# Mutating a nanobody against an Acinetobacter DUF7606 protein

The surface this nanobody covers spans a helical stretch, a short loop and neighbouring strands of a DUF7606 domain-containing protein from an unclassified Acinetobacter.

Target sequence: MKAFMKLIPALFIAMSATSAMADSLTDTDVQESFSSTVDTKTVNYSCQGGKRIAVTYGFNEQGLPTYAEADINGASRTMPINLGMSGGAMSSFGEEDSFTLSASAITSKNVRRSSMMITDQANEIVYKACKAR

Starting nanobody: QVQLQESGGGLVQAGGSLRLSCAASGRGFVSPDSGWYRQAPGKERELVATITRGGRATYADSVRGRFTIARDNAKNTVYLQMNSLNPEDTAVYYCNAKIVDLRTYISDNYWGQGTQVTVSS

The two are predicted to dock like this:
């Protein structure tokens, strides 16, 4: 469950006890990011400790990223763009309690020169100091 | 559990048209990429067309200009409009979709069971 259940003061509805985190990724935000995707690019990275990983990025018509995807721990992990954690200087993919990819601001023009890191659900860095090959 | 179901296959005369549909059923998913593949007897399965959730399409050279892929995201359905069919288009057509589980963000590729298209001369 990725969201808090909000109290609605005008309705006394007993809903399952779930809370929405402020500015977490919603299912609607994720669906919109994927609906805007018109292109993908795959970048192969070499990381600290001799690790290698390929990351596929989605891009919208403006060349801005919409998601990142990589095989991690035997599963294909998708990390939607997190606009609340992203800005003009950085791109952040995934939400706090899942796998997260952090990079300097990515566009479709610069992604093949990108550097990034990936953290796991416990906020431990699992791919460190990754540079595009 | 997500399932893909193709429909719209059948027998058609050369020069005719056919529209295939692929409906994804289930809950709690999004499909960023979908496509159509085909396999003729004794041949390897080959890509026919792809479409992103945003609507960007690609086509194999053998079908460009005759086939059109489209999608309706509200219905979780992908279509393949096949025009100017010739006997070499005879194959089993399979839809494929990448499915992202919205609870886990794990993705996987799903395949339909296939629908037969037979183009007679």
């Amino acid at each position: 469950m990725k969201a808090f259940m909000k109290l609605i003061p005008a309705l006394f509805i007993a809903m399952s006890a779930t809370s929405a985190m402020a500015d977490s990724l919603t299912d609607t935000d994720v669906q919109e990011s994927f609906s805007s995707t018109v292109d993908t690019k795959t970048v192969n990275y070499s990381c600290q400790g001799g690790k290698r990983i390929a990351v596929t990025y989605g891009f919208n018509e403006q060349g801005l990223p919409t998601y990142a995807e990589a095989d991690i721990n035997g599963a294909s992990r998708t990390m939607p763009i997190n606009l609340g954690m992203s800005g003009g200087a950085m791109s952040s993919f995934g939400e706090e309690d899942s796998f997260t990819l952090s990079a300097s601001a990515i566009t479709s023009k610069n992604v093949r020169r990108s550097s990034m890191m990936i953290t796991d659900q416990a906020n431990e860095i699992v791919y460190k100091a990754c540079k595009a090959r | 559990q997500v399932q893909l179901q193709e429909s719209g296959g059948g027998l058609v005369q050369a020069g005719g048209s056919l529209r295939l549909s692929c409906a994804a059923s289930g809950r709690g998913f999004v499909s960023p990429d979908s496509g159509w593949y085909r396999q003729a007897p004794g041949k390897e399965r080959e890509l026919v067309a792809t479409i992103t959730r945003g609507g960007r399409a690609t086509y194999a050279d053998s079908v460009r200009g005759r086939f059109t892929i489209a999608r309706d995201n509200a219905k979780n359905t992908v279509y393949l409009q096949m025009n100017s069919l010739n006997p070499e288009d005879t194959a089993v057509y399979y839809c494929n979709a990448k499915i992202v589980d919205l609870r886990t963000y794990i993705s996987d590729n799903y395949w339909g069971q296939g629908t037969q298209v037979t183009v007679s001369s």

Every structure and outcome here comes from a predictive model, and real binding may differ. Residues are numbered sequentially along each chain, without an antibody scheme. Mutations are always in the binder, and each variant is built on and compared with the reference, the best design so far.

## Leucine 102 to phenylalanine

Leu102, in the binder's CDR3 loop, rests against target Asp27 and Val30. What does an aromatic ring do here?

Prediction: Binding is weaker. The model cannot place this variant reliably, so poor accommodation of the ring is only a guess.

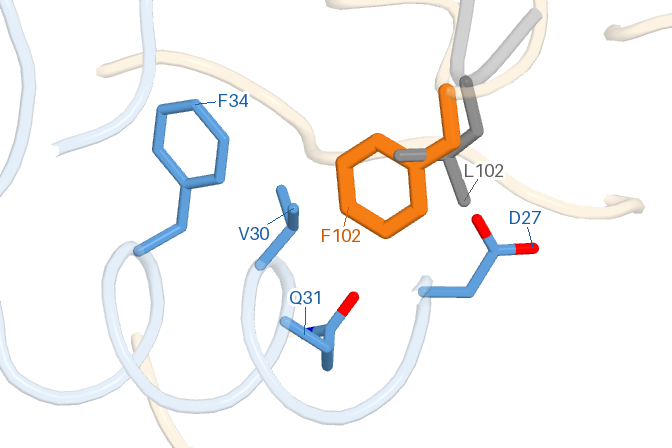
Leucine 102 to phenylalanine near target Asp27, Val30, Gln31 and Phe34, with the old side chain gray, the new one orange and target residues blue. Here and below, any dashes link polar atoms that lie close in one sampled model; the text goes by what most predictions agree on, which may be fewer bonds.

## Lysine 98 to tyrosine, valine 100 to isoleucine

In CDR3, Lys98 forms a salt bridge with target Glu69, and Val100 lies against target Thr78. How does this pair of mutations fare?

Prediction: The variant is far less likely to bind, and no dependable pose emerges. Losing the charge pair is a plausible cause, but the two mutations cannot be separated.

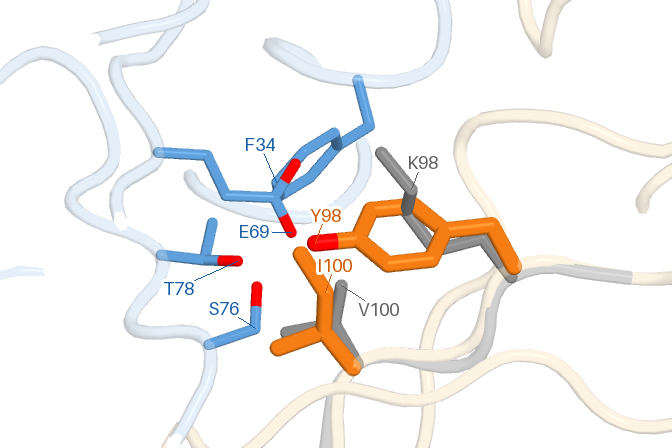
Lysine 98 to tyrosine and valine 100 to isoleucine, overlaid on the earlier pose near target Glu69 and Thr78.

## Arginine 56 to glycine

Arg56 in CDR2 leans on target Val38. What follows when its side chain is removed?

Prediction: Binding is much stronger, and this becomes the reference. Gly56 only grazes Val38, but binder Pro32 now meets target Tyr67, and binder Asp33 hydrogen-bonds to it. Shedding a long, charged side chain may let the neighbouring loops settle closer.

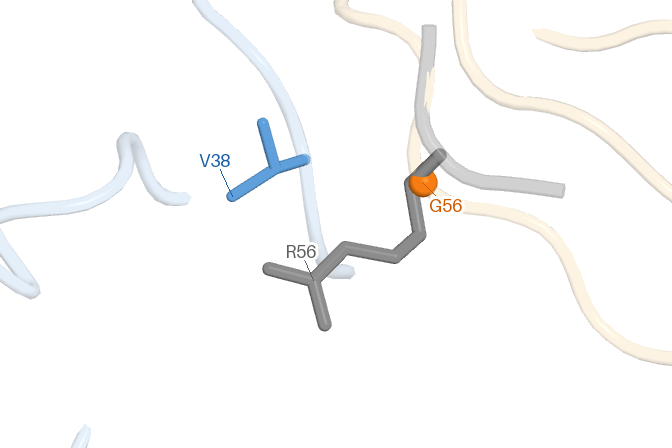
Arginine 56 to glycine beside target Val38.

## Proline 32 to glycine

Pro32 in CDR1 touches target Phe34 and Tyr67. How does glycine compare?

Prediction: A weaker binder is expected. Gly32 holds no lasting contact, and hydrogen bonds from binder Asp33 to target Tyr67 and binder Arg53 to target Ser35 disappear. The two aromatic rings probably need a nonpolar partner.

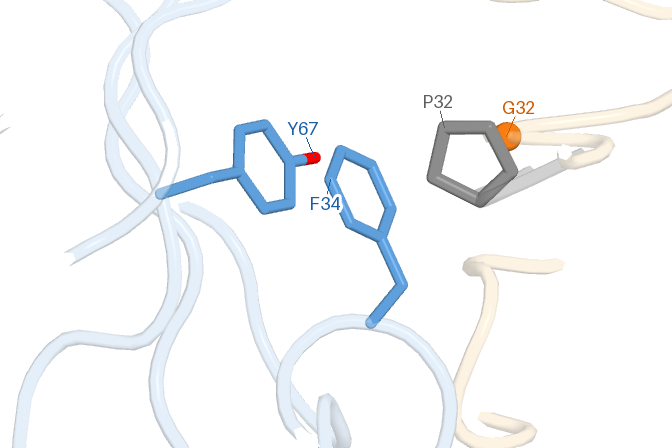
Proline 32 to glycine beside target Phe34 and Tyr67.

## Threonine 52 to leucine

Thr52 in CDR2 hydrogen-bonds to the backbone of target Thr37 and touches target Val38. What happens with a purely nonpolar side chain?

Prediction: Binding is much weaker. Leu52 finds no stable partner and the nanobody shifts, pulling its Pro32 off target Phe34 and Tyr67. A new salt bridge from binder Arg27 to target Asp27 does not compensate. Threonine's hydroxyl likely helps anchor the loop.

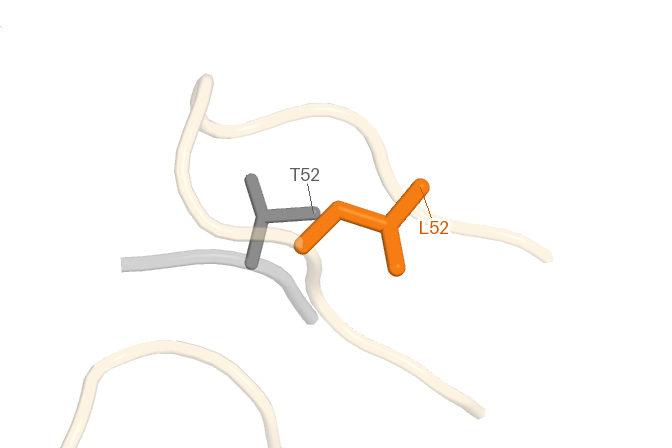
Threonine 52 to leucine, with the old binder overlaid on the new pose and no target residue near enough to draw.

## Glycine 54 to leucine

Gly54 in CDR2 makes a backbone-to-backbone hydrogen bond with target Thr37. What does adding a side chain do?

Prediction: Binding is about unchanged, and the reference stays. Leu54 meets target Val38 in place of that bond, and the pose moves. Binder Val30 and Pro32 leave target Phe34 while binder Phe29 takes it up, so gains and losses may cancel.

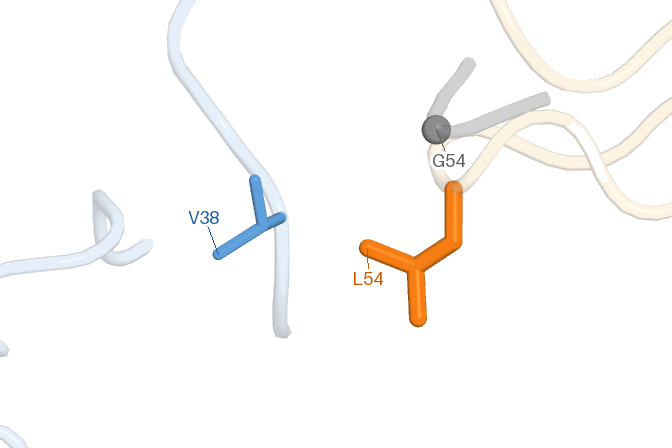
Glycine 54 to leucine near target Val38, with the old binder overlaid on the new pose.

## Aspartate 33 to glutamate, leucine 102 to proline

Binder Asp33 hydrogen-bonds to target Tyr67, while Leu102 now only brushes target Asp27, Val30 and Gln31. What is the combined effect?

Prediction: The variant is about as likely to bind, and neither mutation is kept. Glu33 just reaches target Thr40, and Pro102 has no regular partner. Binder Val100 gains target Phe34 while binder Ser107 loses target Glu69, perhaps part of an even trade.

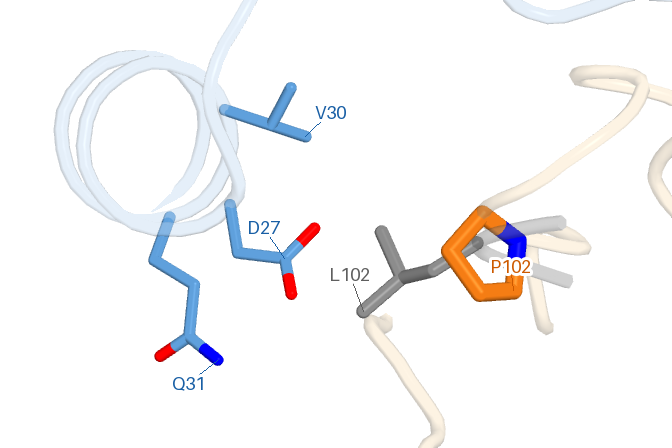
Leucine 102 to proline near target Asp27, Val30 and Gln31.

## Valine 30 to isoleucine

The binder's Val30, in CDR1, sits against target Phe34. What difference does one more carbon make?

Prediction: Binding is stronger, giving a new reference. Ile30 keeps Phe34 and also reaches target Gln31, probably covering the helix surface more fully.

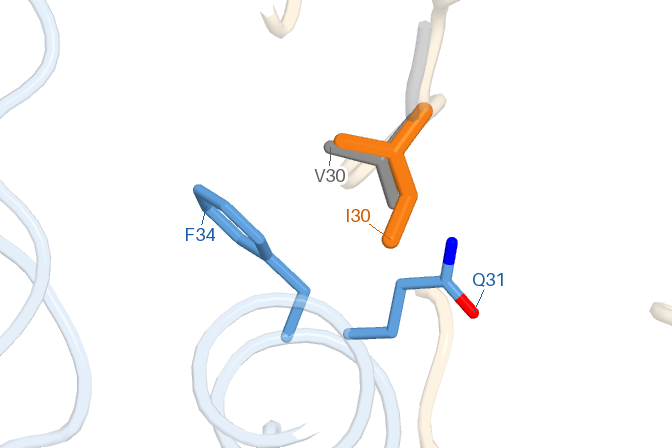
Valine 30 to isoleucine beside target Gln31 and Phe34.

## Serine 34 to methionine, serine 107 to threonine

Binder Ser34 has no consistent target contact. Ser107 in CDR3 hydrogen-bonds to target Glu69 and Ser76, and pairs with the Ser76 backbone. How does changing both serines turn out?

Prediction: The variant is expected to be a stronger binder, and both mutations carry forward. Thr107 keeps the backbone pairing, nestles against Ser76 and now hydrogen-bonds to target Thr78. Met34 still has no steady partner, and binder Asp33 loses its bond to target Tyr67. Threonine suits strand geometry, but methionine could help indirectly, so neither earns sole credit.

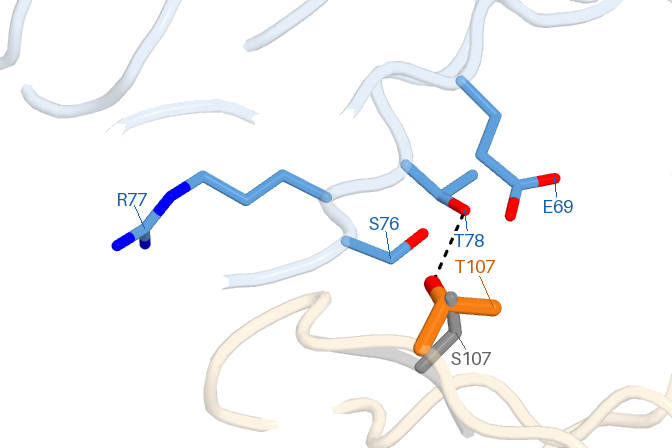
Serine 107 to threonine among target Glu69, Ser76, Arg77 and Thr78.

## Glycine 54 to leucine, isoleucine 106 to leucine

Binder Gly54 bonds to the backbone of target Thr37, and Ile106 in CDR3 lightly touches target Ser76 and Arg77. What do leucines at both positions do?

Prediction: Binding is far weaker, with no trustworthy pose. Leu54 alone made little difference in an earlier reference, so the cause could be Leu106, the pairing or the changed background.

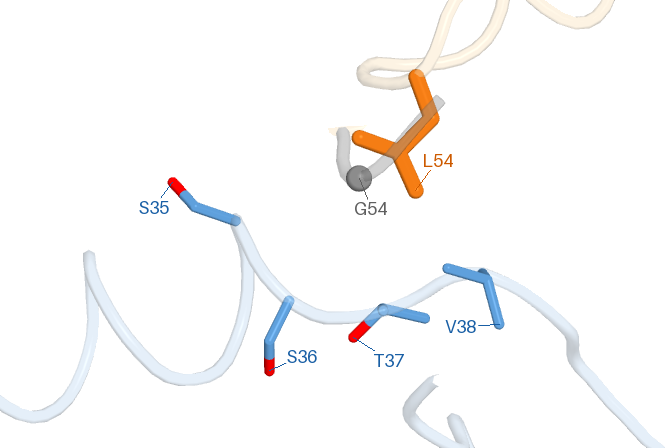
Glycine 54 to leucine near target Ser35, Ser36, Thr37 and Val38.

## Lysine 98 to asparagine

Binder Lys98 still forms its salt bridge with target Glu69. How does a shorter, neutral side chain perform?

Prediction: By the model, this variant is less likely to bind. Asn98 makes no persistent contact, suggesting that Glu69 calls for lysine's reach and positive charge.

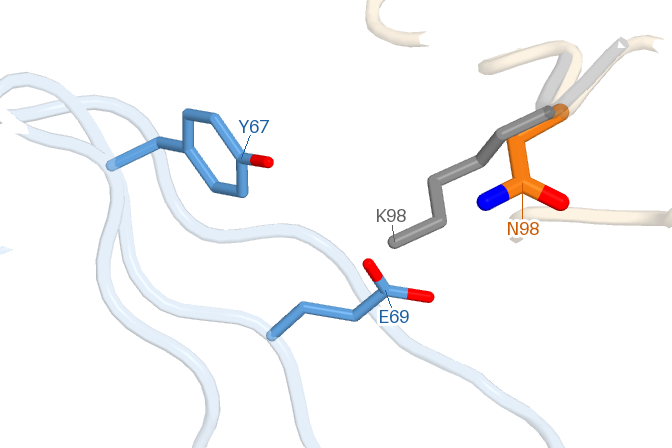
Lysine 98 to asparagine near target Tyr67 and Glu69.

## Proline 32 to leucine

Binder Pro32 lies against target Phe34 and Tyr67. What comes of a larger aliphatic residue?

Prediction: Binding strengthens, and the variant becomes the reference. Leu32 touches the same two rings. The contacts alone do not explain the gain, though leucine may fit them more snugly.

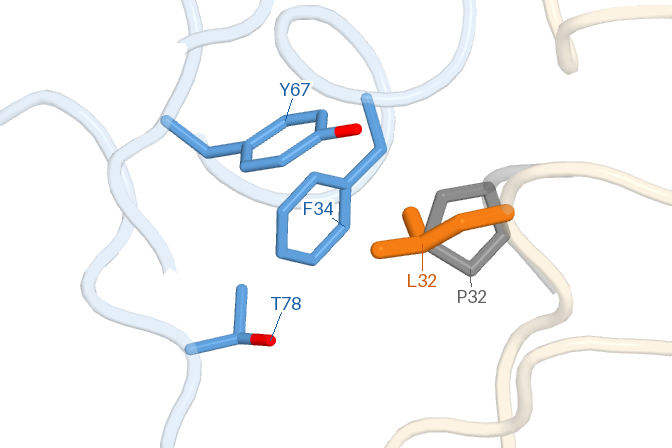
Proline 32 to leucine near target Phe34, Tyr67 and Thr78.

## Threonine 52 to methionine

Binder Thr52 bonds to the target's Thr37 backbone and touches its Val38. What about a long, flexible replacement?

Prediction: Binding weakens. Met52 stretches along target Val38, Asp39 and Thr40 but loses the hydrogen bond. As with leucine, the missing hydroxyl is a likely reason.

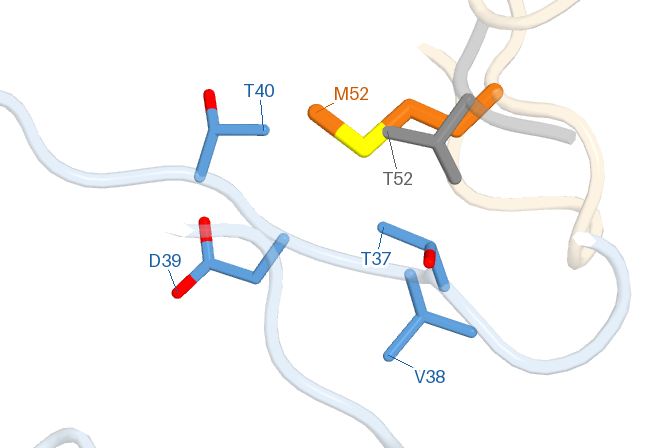
Threonine 52 to methionine beside target Thr37, Val38, Asp39 and Thr40.

## Glycine 54 to histidine

Binder Gly54 pairs with the backbone of target Thr37. How does a polar ring fare here?

Prediction: A much weaker binder is expected. His54 only skims target Thr37 and Val38, and the pose shifts. CDR3 gains backbone bonds, but binder Thr52 loses its hold and binder Leu32 leaves target Tyr67. Both side chains tried here displace the nanobody, suggesting that only glycine fits the original pose.

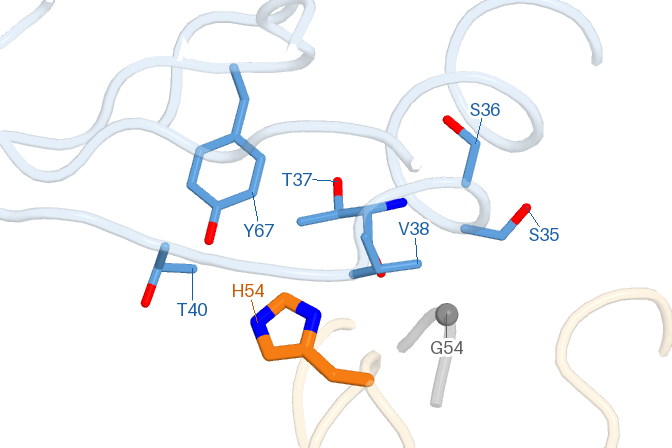
Glycine 54 to histidine near target Ser35, Ser36, Thr37 and Val38.

## Arginine 53 to glutamine

Arg53 in CDR2 lies along target Phe34 and Ser35, hydrogen-bonding to the serine. What changes with a neutral amide?

Prediction: Binding is much weaker. Gln53 touches both residues without the hydrogen bond, and binder Tyr105 loses target Val30. Arginine's length and charged, hydrogen-donating tip may both matter.

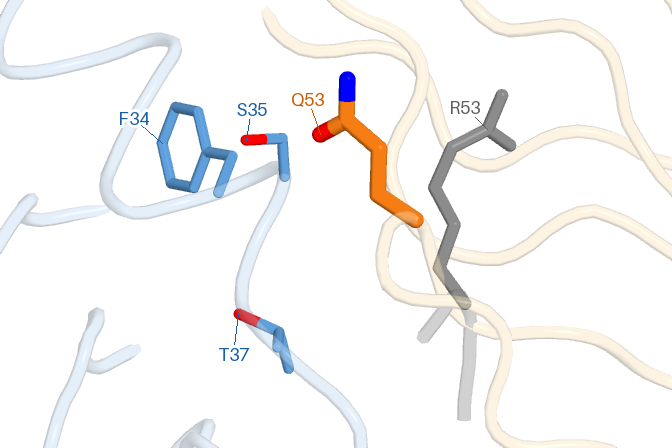
Arginine 53 to glutamine near target Phe34, Ser35 and Thr37.

## Leucine 32 to phenylalanine

Binder Leu32 contacts target Phe34 and Tyr67. What does another aromatic ring bring?

Prediction: The model finds this variant far less likely to bind. Phe32 keeps both partners and adds target Thr78, so lost contacts are not the explanation. The ring may be too bulky or rigid for this spot.

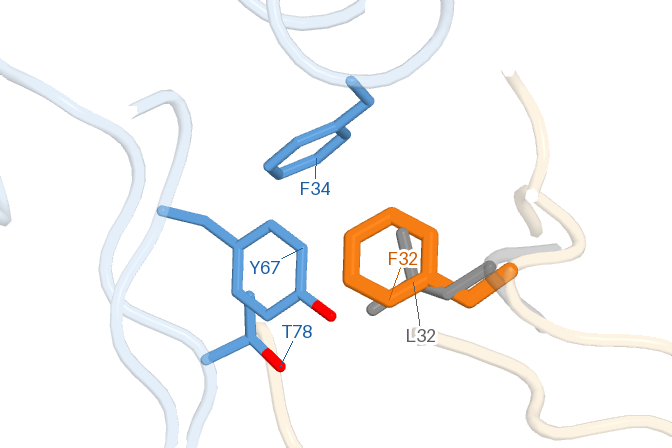
Leucine 32 to phenylalanine among target Phe34, Tyr67 and Thr78.

## Leucine 102 to alanine

Binder Leu102 now makes only glancing contact with target Gln31. What is the effect of trimming it?

Prediction: Binding is weaker. Ala102 meets target Leu25 in a shifted pose, where binder Thr52 leaves target Thr37 and Val38, and binder Leu32 leaves target Tyr67. Residue 102 may influence loop shape more than its few contacts suggest.

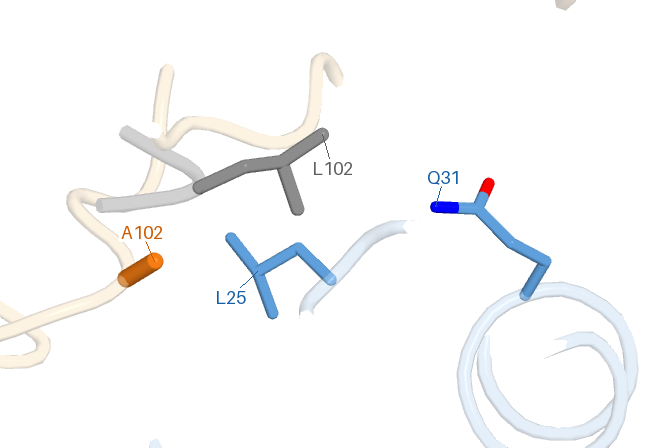
Leucine 102 to alanine near target Leu25 and Gln31.

## The resulting design

The best design carries valine 30 to isoleucine, proline 32 to leucine, serine 34 to methionine, arginine 56 to glycine and serine 107 to threonine. Its modelled interface is confident, and predicted binding is far stronger than at the start.

Final nanobody: QVQLQESGGGLVQAGGSLRLSCAASGRGFISLDMGWYRQAPGKERELVATITRGGGATYADSVRGRFTIARDNAKNTVYLQMNSLNPEDTAVYYCNAKIVDLRTYITDNYWGQGTQVTVSS

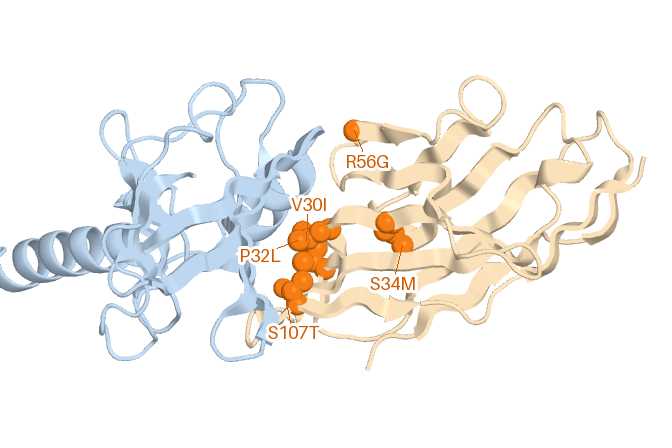
The final complex, with the target pale blue, the binder pale orange and side chains that differ from the start as orange spheres.

## What this target wants

Around target Phe34, the predictions favor medium-sized aliphatic side chains: binder Ile30, which also reaches Gln31, and Leu32, which also meets Tyr67. At binder position 32, avoid glycine and phenylalanine.

Along target Ser35 to Val38, they favor hydrogen bonds and little bulk. Binder Arg53 bonds to Ser35, while Thr52's hydroxyl and Gly54's backbone hold Thr37. Avoid large nonpolar residues at 52, glutamine at 53 and histidine at 54, and prefer glycine to arginine at 56.

On the target's strands, they favor a positive Lys98 from the binder opposite Glu69. Binder Tyr105 and Thr107 pair with the backbones of target Thr78 and Ser76, and binder Val100 rests on Thr78, though none of these three is tested alone. At binder position 102, leucine is preferred to phenylalanine or alanine. Extra contacts do not ensure stronger predicted binding, especially when they cost an anchoring hydrogen bond.